Client: My target is a DUF6471 domain-containing protein from Betaproteobacteria. The site is crowded with arginines and lysines and offers little hydrophobic surface. How does a minibinder grip something so polar?

Target: MTTPINWNREARRLLKGELARREIGYKALSRALERFGIDEDPKVLSTKINRGTFSFAFFLQCMRALDIDTVRVRDE

Starting binder: SNRMTKKDVEKELKKLRKAVKELREDPDATYAEAEAVENMLAVFLDALADADITSEDWDEAFAEFSSLQDQADDVAEELINQ

Backbone model:
């Protein structure tokens, strides 16, 4: 029997990877989202992101707030 | 029901630290074992979110949690891709 893919892990690794490559912490992300019109506490952001259960809309908000236009979904 | 105190957080982090270390050092580790450690980390994160500790202690605990989660996730990813 094959073990199913843990999609929450895939999601959190993708978003955390983008933050790490840019050395962006959750306080900085919170400020970026606020400038984009979204008010969310850094502790809430960090918890939501590390659960990996955030919506795709939330992911898009993060990408736009950080001016990221391309993400690699799979590493080679 | 009871929120974790600082002492509770330290105790749980010690358990997680040991579990992740054992996972990384076991050449016979299985995907199921890696996923079990990831589940322990997920349970801890939910409890940490509501912990009765200072913001400074929360930040410190979260930083260690995040490092441990990355390590466990890396092991799980390596094993699922074999």
């Amino acid at each position: 029997m094959t073990t199913p893919i843990n999609w929450n892990r895939e999601a959190r690794r993708l978003l955390k990877g983008e933050l790490a490559r840019r050395e962006i912490g959750y306080k900085a992300l919170s400020r970026a989202l606020e400038r984009f019109g979204i008010d969310e506490d850094p502790k809430v952001l960090s918890t939501k992101i590390n659960r990996g259960t955030f919506s795709f809309a939330f992911f898009l908000q993060c990408m736009r707030a950080l001016d990221i236009d391309t993400v690699r979904v799979r590493d080679e | 029901s009871n929120r974790m105190t600082k002492k509770d957080v330290e105790k749980e982090l010690k358990k997680l630290r040991k579990a992740v270390k054992e996972l990384r050092e076991d050449p016979d580790a299985t995907y199921a074992e890696a996923e079990a450690v990831e589940n322990m980390l997920a349970v801890f994160l939910d409890a940490l979110a509501d912990a009765d500790i200072t913001s400074e202690d929360w930040d410190e605990a979260f930083a260690e949690f995040s490092s441990l989660q990355d390590q466990a996730d890396d092991v799980a990813e390596e094993l699922i891709n074999q």

Consultant: It has to compete with water for those groups. All structures and binding effects here are predicted, not measured. Initially, binder Glu38, Asp70, Asp73, Asp74 and Glu77 face a cluster of target Arg9, Arg12, Arg13 and Lys16, while binder Leu45, Phe62 and Phe65 gather around target Asn50. Each variant is compared with the parent sequence, meaning the best design so far.

Client: What happens with D59E and I80E?

Consultant: The variant ranks higher, and both changes are kept. Asp59 has no stable partner, whereas the longer Glu59 reaches target Lys27. Glu80 trades isoleucine's packing against target Ile5 for contact with Thr3 and a salt bridge to Arg9, despite nearby Glu10. Arg9 also switches from binder Glu77 to Asp73. Either change could explain the gain.

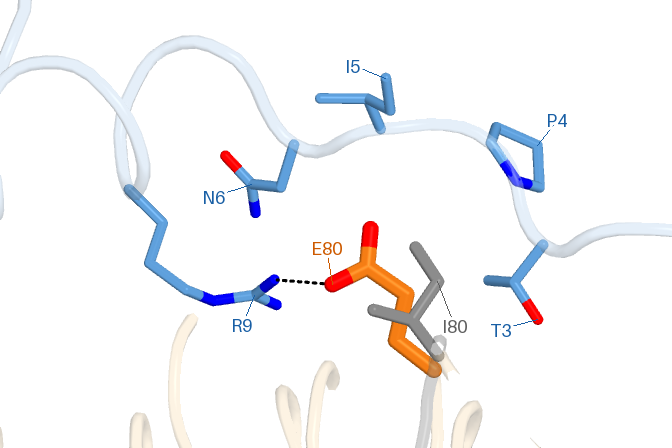
I80E beside target Thr3, Ile5 and Arg9, with the old side chain gray, the new orange and target residues blue. Throughout, dashed lines are the polar contacts of just the one model drawn; the text counts only contacts that most of the models share.

Client: And D46E with W58F?

Consultant: It ranks about the same, so the parent sequence stays. Either acid at binder position 46 pairs with target Arg51. Phe58 keeps tryptophan's contact with target Lys43 and adds Thr47, suggesting that a smaller ring suffices here.

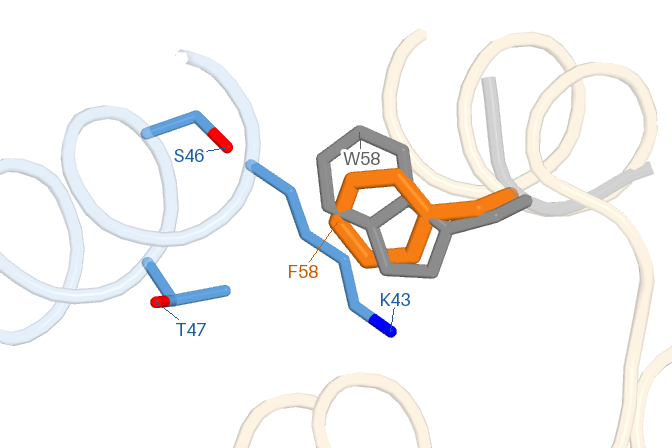
W58F with target Lys43, Ser46 and Thr47.

Client: What about L45Q and F65L?

Consultant: The modelled interaction gets far weaker. In the parent sequence, Leu45 lies against target Thr47, Asn50 and Arg51, and Phe65 against Asn50. The variant has no reliable placement, so disrupted central packing is only an inference.

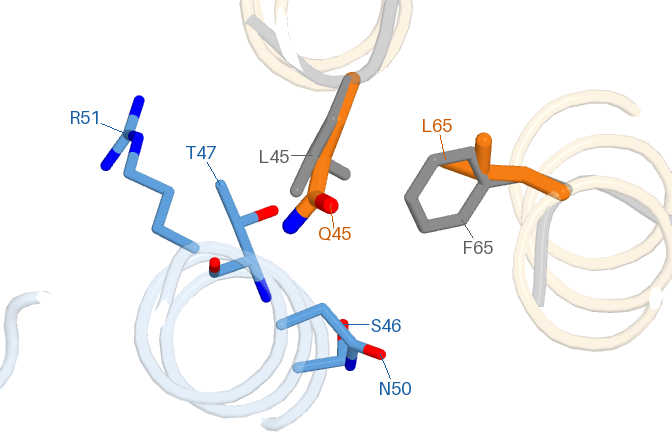
L45Q and F65L overlaid on the parent sequence's pose, near target Thr47, Asn50 and Arg51.

Client: How do L45F and E77I fare?

Consultant: They rank far lower. Again, the binder's position is too uncertain to read new contacts. Phenylalanine may crowd leucine's space, and isoleucine cannot reproduce Glu77's salt bridge to target Arg13.

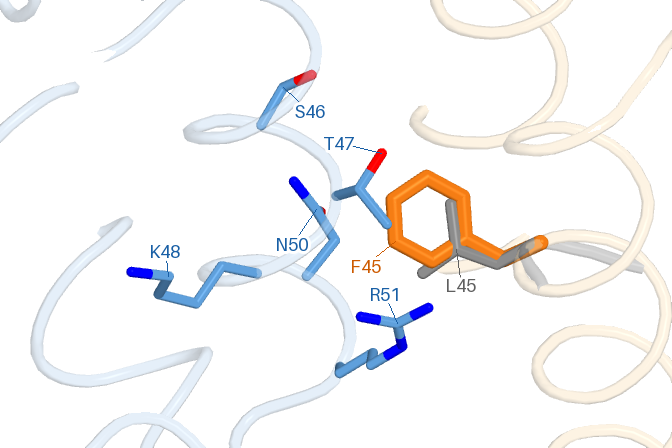
L45F overlaid on the parent sequence's pose, near target Thr47, Asn50 and Arg51.

Client: What do F65W and E80F do?

Consultant: They make the modelled interaction much weaker. Trp65 meets target Asn50, as phenylalanine does. Phe80 spreads over target Thr3, Pro4 and Ile5 but gives up the salt bridge to Arg9, which also loses its contacts with binder Asp73 and Glu77. Extra packing may be poor compensation for those partners, though tryptophan's bulk could contribute.

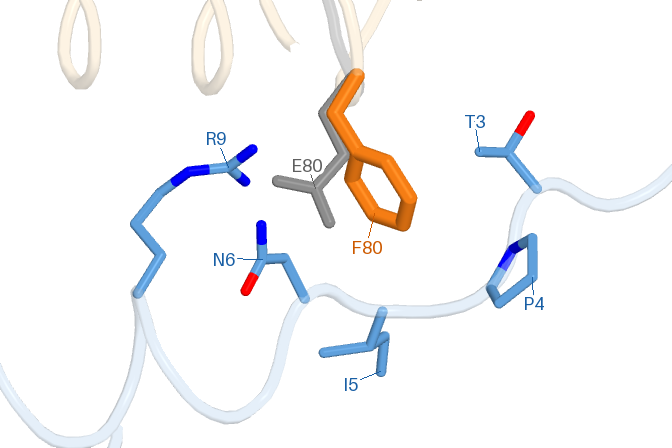
E80F with target Thr3, Pro4, Ile5 and Arg9.

Client: And K15R with D46E?

Consultant: The ranking is essentially unchanged, and neither change is adopted. Binder position 15, on helix 1, makes no lasting target contact with either side chain, while Glu46 simply preserves the salt bridge to target Arg51.

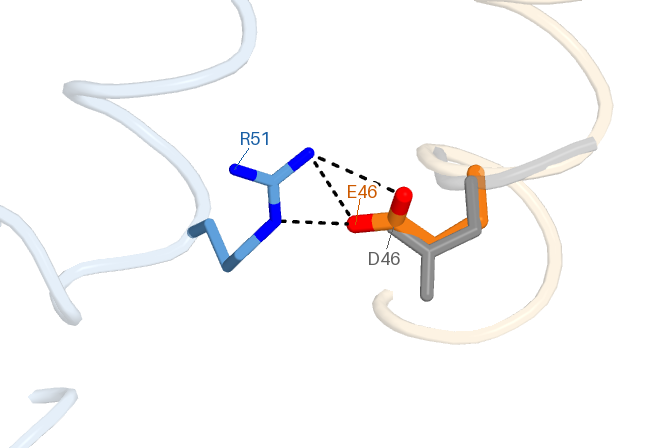
D46E beside target Arg51.

Client: What about D46E with S66D?

Consultant: The modelled interaction gets stronger, and both enter the parent sequence. Ser66 only grazes target Lys16 and Asn50, whereas Asp66 forms a salt bridge with Lys16. Glu46 still pairs with target Arg51. Since D46E also appears in two neutral variants, the new charge at 66 is the likelier cause, although it is not isolated.

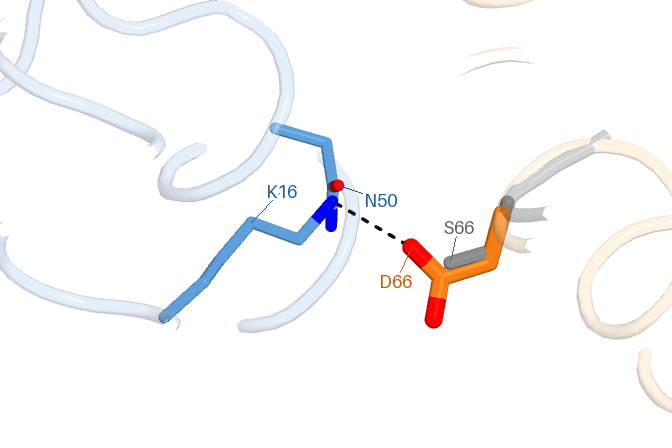
S66D with target Lys16 and Asn50.

Client: How about L45N and A76L?

Consultant: This variant ranks far lower. Asn45 touches target Thr47 and hydrogen-bonds to its backbone, but loses leucine's packing against Asn50 and Arg51. Leu76 presses against target Asn6 and Arg9, where alanine hardly reaches, and Arg9 loses its bonds to binder Tyr31 and Glu38. The added bulk may disturb that arginine's network.

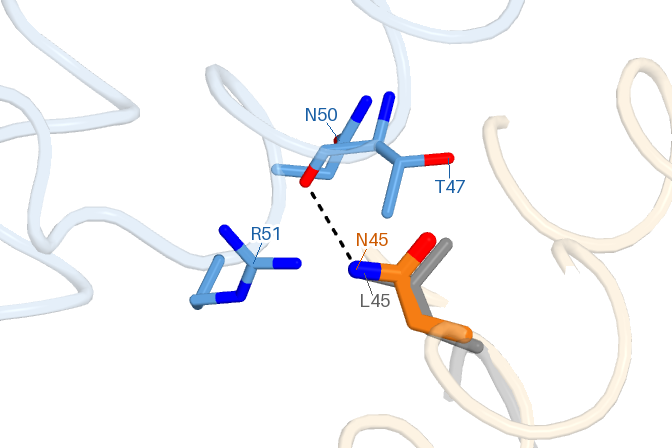
L45N with target Thr47, Asn50 and Arg51.

Client: And L45I with D70Q?

Consultant: The modelled interaction becomes far weaker. Ile45 merely brushes target Thr47, losing leucine's broader packing, although binder Trp58 gains target Ser46. Position 70 scarcely meets target Arg13 either way. Isoleucine's branching near the backbone may fit poorly, and removing a negative charge could also matter.

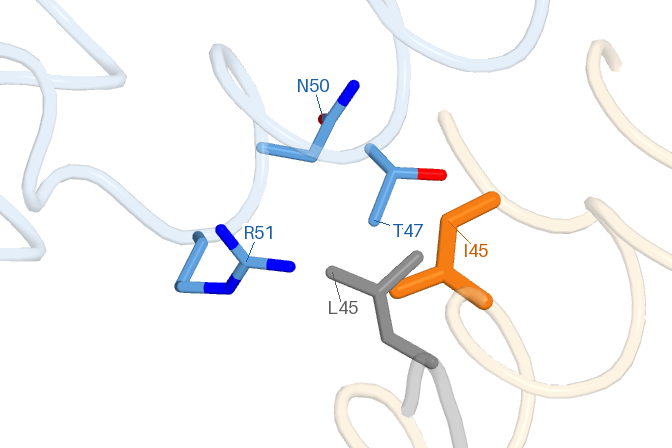
L45I with target Thr47, Asn50 and Arg51.

Client: What comes of V43D and L45N?

Consultant: The pair ranks lower. Binder position 43 has no regular target partner before or after. Asn45 exchanges leucine's packing for a hydrogen bond to target Ser46, while binder Phe62 and Gln69 lose packing against target Asn50 and Arg12, respectively. New contacts toward the edges apparently fail to offset a looser centre.

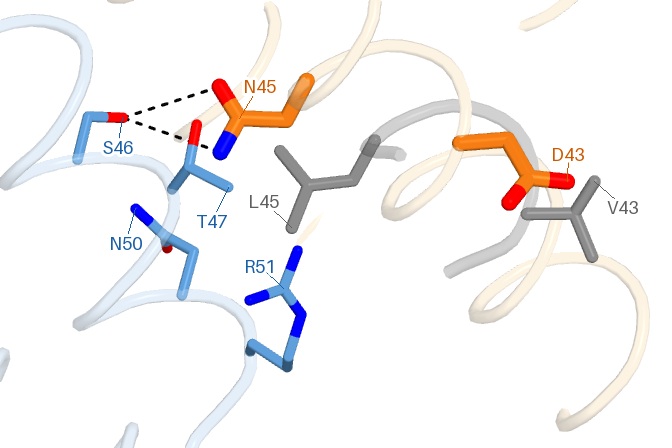
L45N and V43D with target Ser46, Thr47, Asn50 and Arg51.

Client: And L45N with F62I?

Consultant: It ranks higher and becomes the parent sequence. Asn45 rests against target Thr47 and hydrogen-bonds to its backbone. Ile62 keeps phenylalanine's contacts with target Tyr26 and Ser46 but releases Asn50. Binder Ser55 gains a hydrogen bond to target Lys27, and binder Trp58 adds target Tyr26 and Pro42. Perhaps the smaller residue at 62 lets this end of helix 3 settle closer. The fate of L45N evidently depends on the accompanying change.

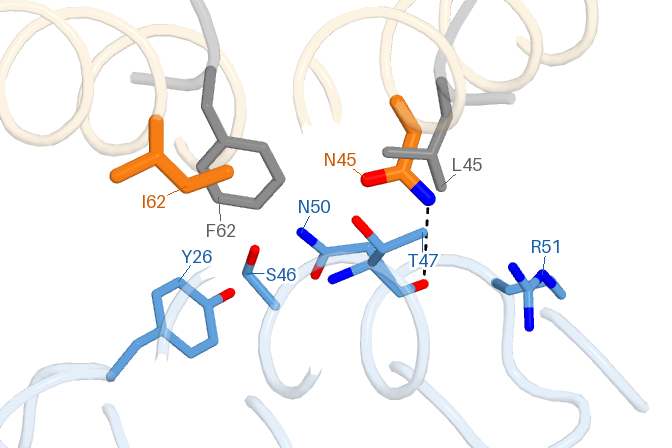
L45N and F62I with target Tyr26, Ser46, Thr47 and Asn50.

Client: What happens with E38D and D74P?

Consultant: The modelled interaction gets weaker. Asp38 retains the salt bridges to target Arg9 and Arg12, but binder Tyr31 loses its hydrogen bond to Arg9. Target Arg13 loses two partners, as Pro74 disengages and binder Asp70 turns to target Lys16. Proline may also distort helix 3.

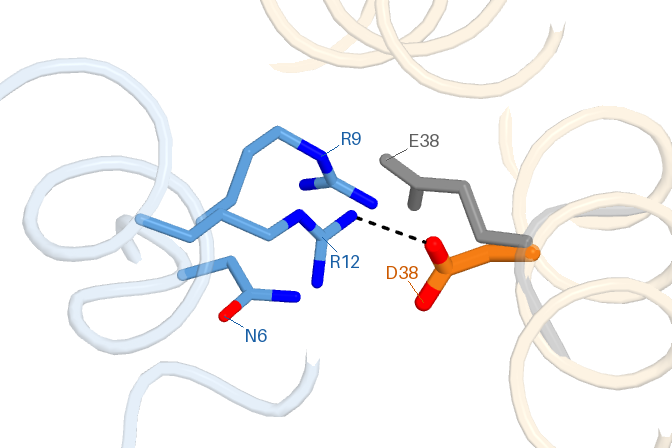
E38D with target Asn6, Arg9 and Arg12.

Client: How do S55Y and D66I compare?

Consultant: They rank lower. Tyr55 lies against target Lys27, Pro42 and Lys43, but Lys27 loses serine's hydrogen bond and its salt bridge to binder Glu59. Ile66 still touches target Tyr26, yet cannot make aspartate's salt bridge to Lys16 or hydrogen bonds to Tyr26 and Asn50. Both changes sacrifice polar bonds, which probably explains the decline.

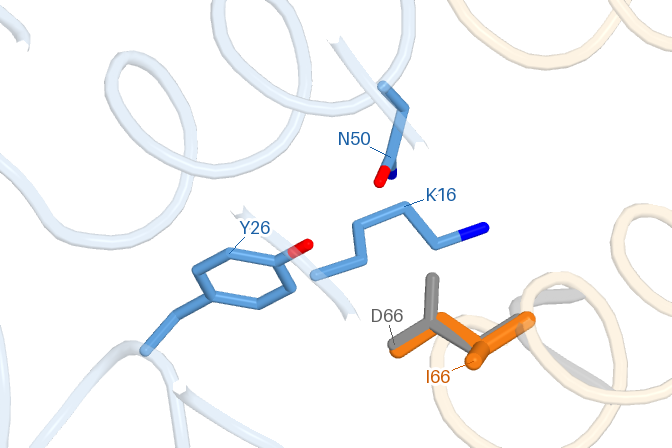
D66I with target Lys16, Tyr26 and Asn50.

Client: What about A49E and D70V?

Consultant: The modelled interaction gets much weaker. Val70 loses aspartate's salt bridge to target Arg13. Ala49 sits at the fringe of target Lys43 and Thr47, yet Glu49 makes a backbone hydrogen bond with target Arg9, across the site. That suggests a displaced binder, as do the hydrogen bonds lost by its Asn45 and Ser55.

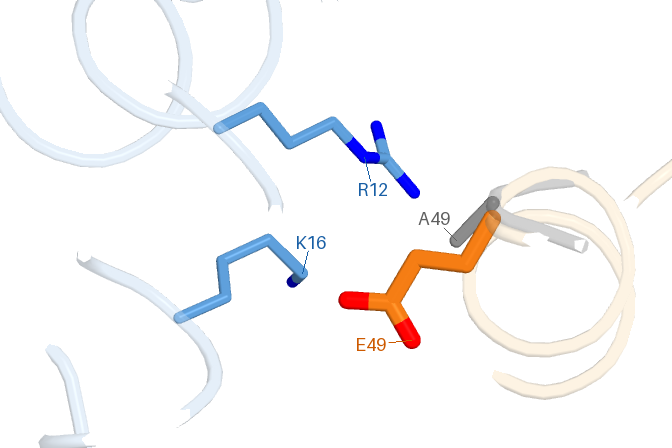
A49E near target Arg12 and Lys16, with the old binder overlaid on the new pose.

Client: And D74K with E80V?

Consultant: This one ranks lower. Lys74 replaces a salt bridge to target Arg13 with a glancing contact between like charges. Val80 retains only target Thr3, giving up Glu80's packing against Pro4 and Ile5, hydrogen bond to the Asn6 backbone and salt bridge to Arg9. Several central hydrogen bonds also vanish. Losing either acid could be responsible.

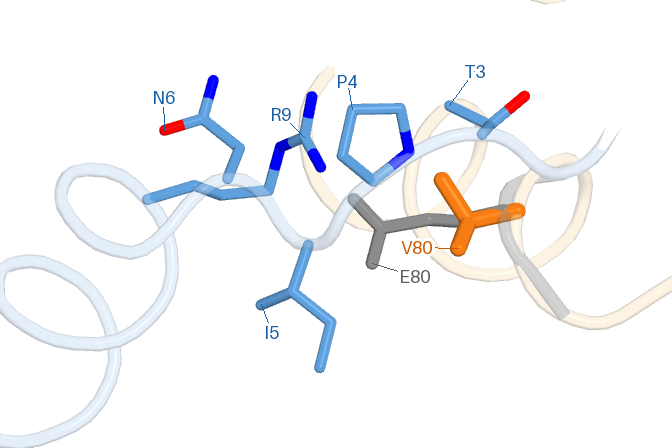
E80V with target Thr3, Pro4, Ile5, Asn6 and Arg9.

Client: What do W58Y and D74H do?

Consultant: They weaken the modelled interaction. Trp58 spans target Tyr26, Pro42 and Lys43, whereas the smaller Tyr58 reaches only Lys43. His74, probably mostly uncharged, loses the salt bridge to target Arg13. Binder Asn45 also shifts from target Thr47 to Ser46, and binder Ser55 releases target Lys27, so the cost may be shared.

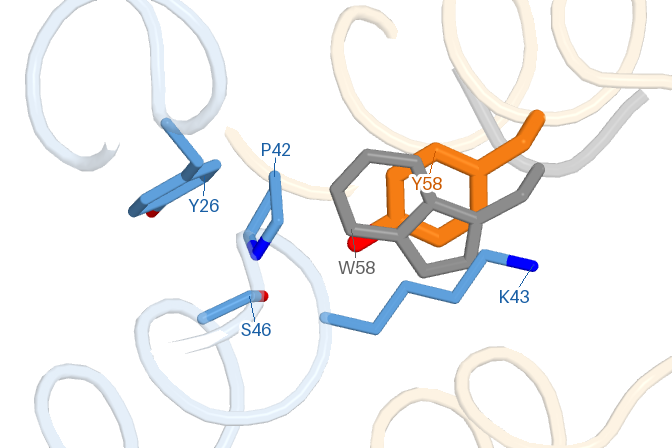
W58Y with target Tyr26, Pro42 and Lys43.

Client: And A51E with E77R?

Consultant: The variant ranks lower. Glu51, in a binder loop, turns alanine's faint contact with target Lys43 into a salt bridge. Arg77 pairs with target Glu10 and Asp75, but puts positive charge beside Arg13, which loses its salt bridges to binder positions 70, 74 and 77. That loss seems to outweigh the new pairs.

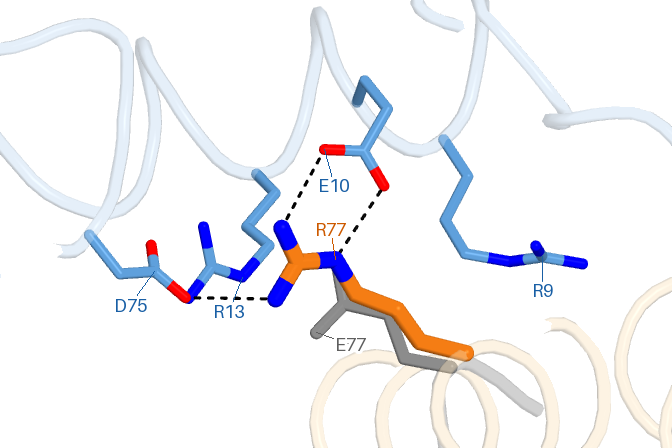
E77R with target Arg9, Glu10, Arg13 and Asp75.

Client: Which design is best overall?

Consultant: The one carrying L45N, D46E, D59E, F62I, S66D and I80E. It ranks far higher than the start, and its interface is predicted with confidence.

Final binder: SNRMTKKDVEKELKKLRKAVKELREDPDATYAEAEAVENMLAVFNEALADADITSEDWEEAIAEFDSLQDQADDVAEELENQ

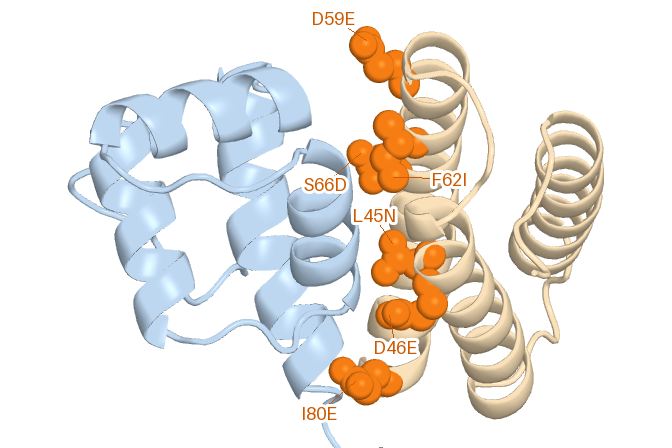
The final complex, with the target pale blue, the binder pale orange and side chains that differ from the start as orange spheres.

Client: So what does this target want from a binder?

Consultant: The predictions favor acids placed against its basic residues: binder Glu38 and Asp73 at target Arg9 and Arg12, and binder Asp70, Asp74 and Glu77 at target Arg13. Binder Glu46, Glu59, Asp66 and Glu80 pair with target Arg51, Lys27, Lys16 and Arg9, respectively, and either acid seems acceptable at 46.

For packing, they favor a broad ring at binder position 58, with Ile62 against target Tyr26 and Phe65 against target Asn50. Binder Tyr31, Ser55 and Gln69 supply hydrogen bonds. Position 45 looks sensitive to its surroundings, with leucine favored alongside Phe62 and asparagine alongside Ile62.

Because the changes come in pairs, individual preferences remain inferences. Still, the predictions argue against trading salt-bridging acids for hydrophobic groups, crowding target Arg9, bringing positive charge near target Arg13, or putting proline in the binder's third helix.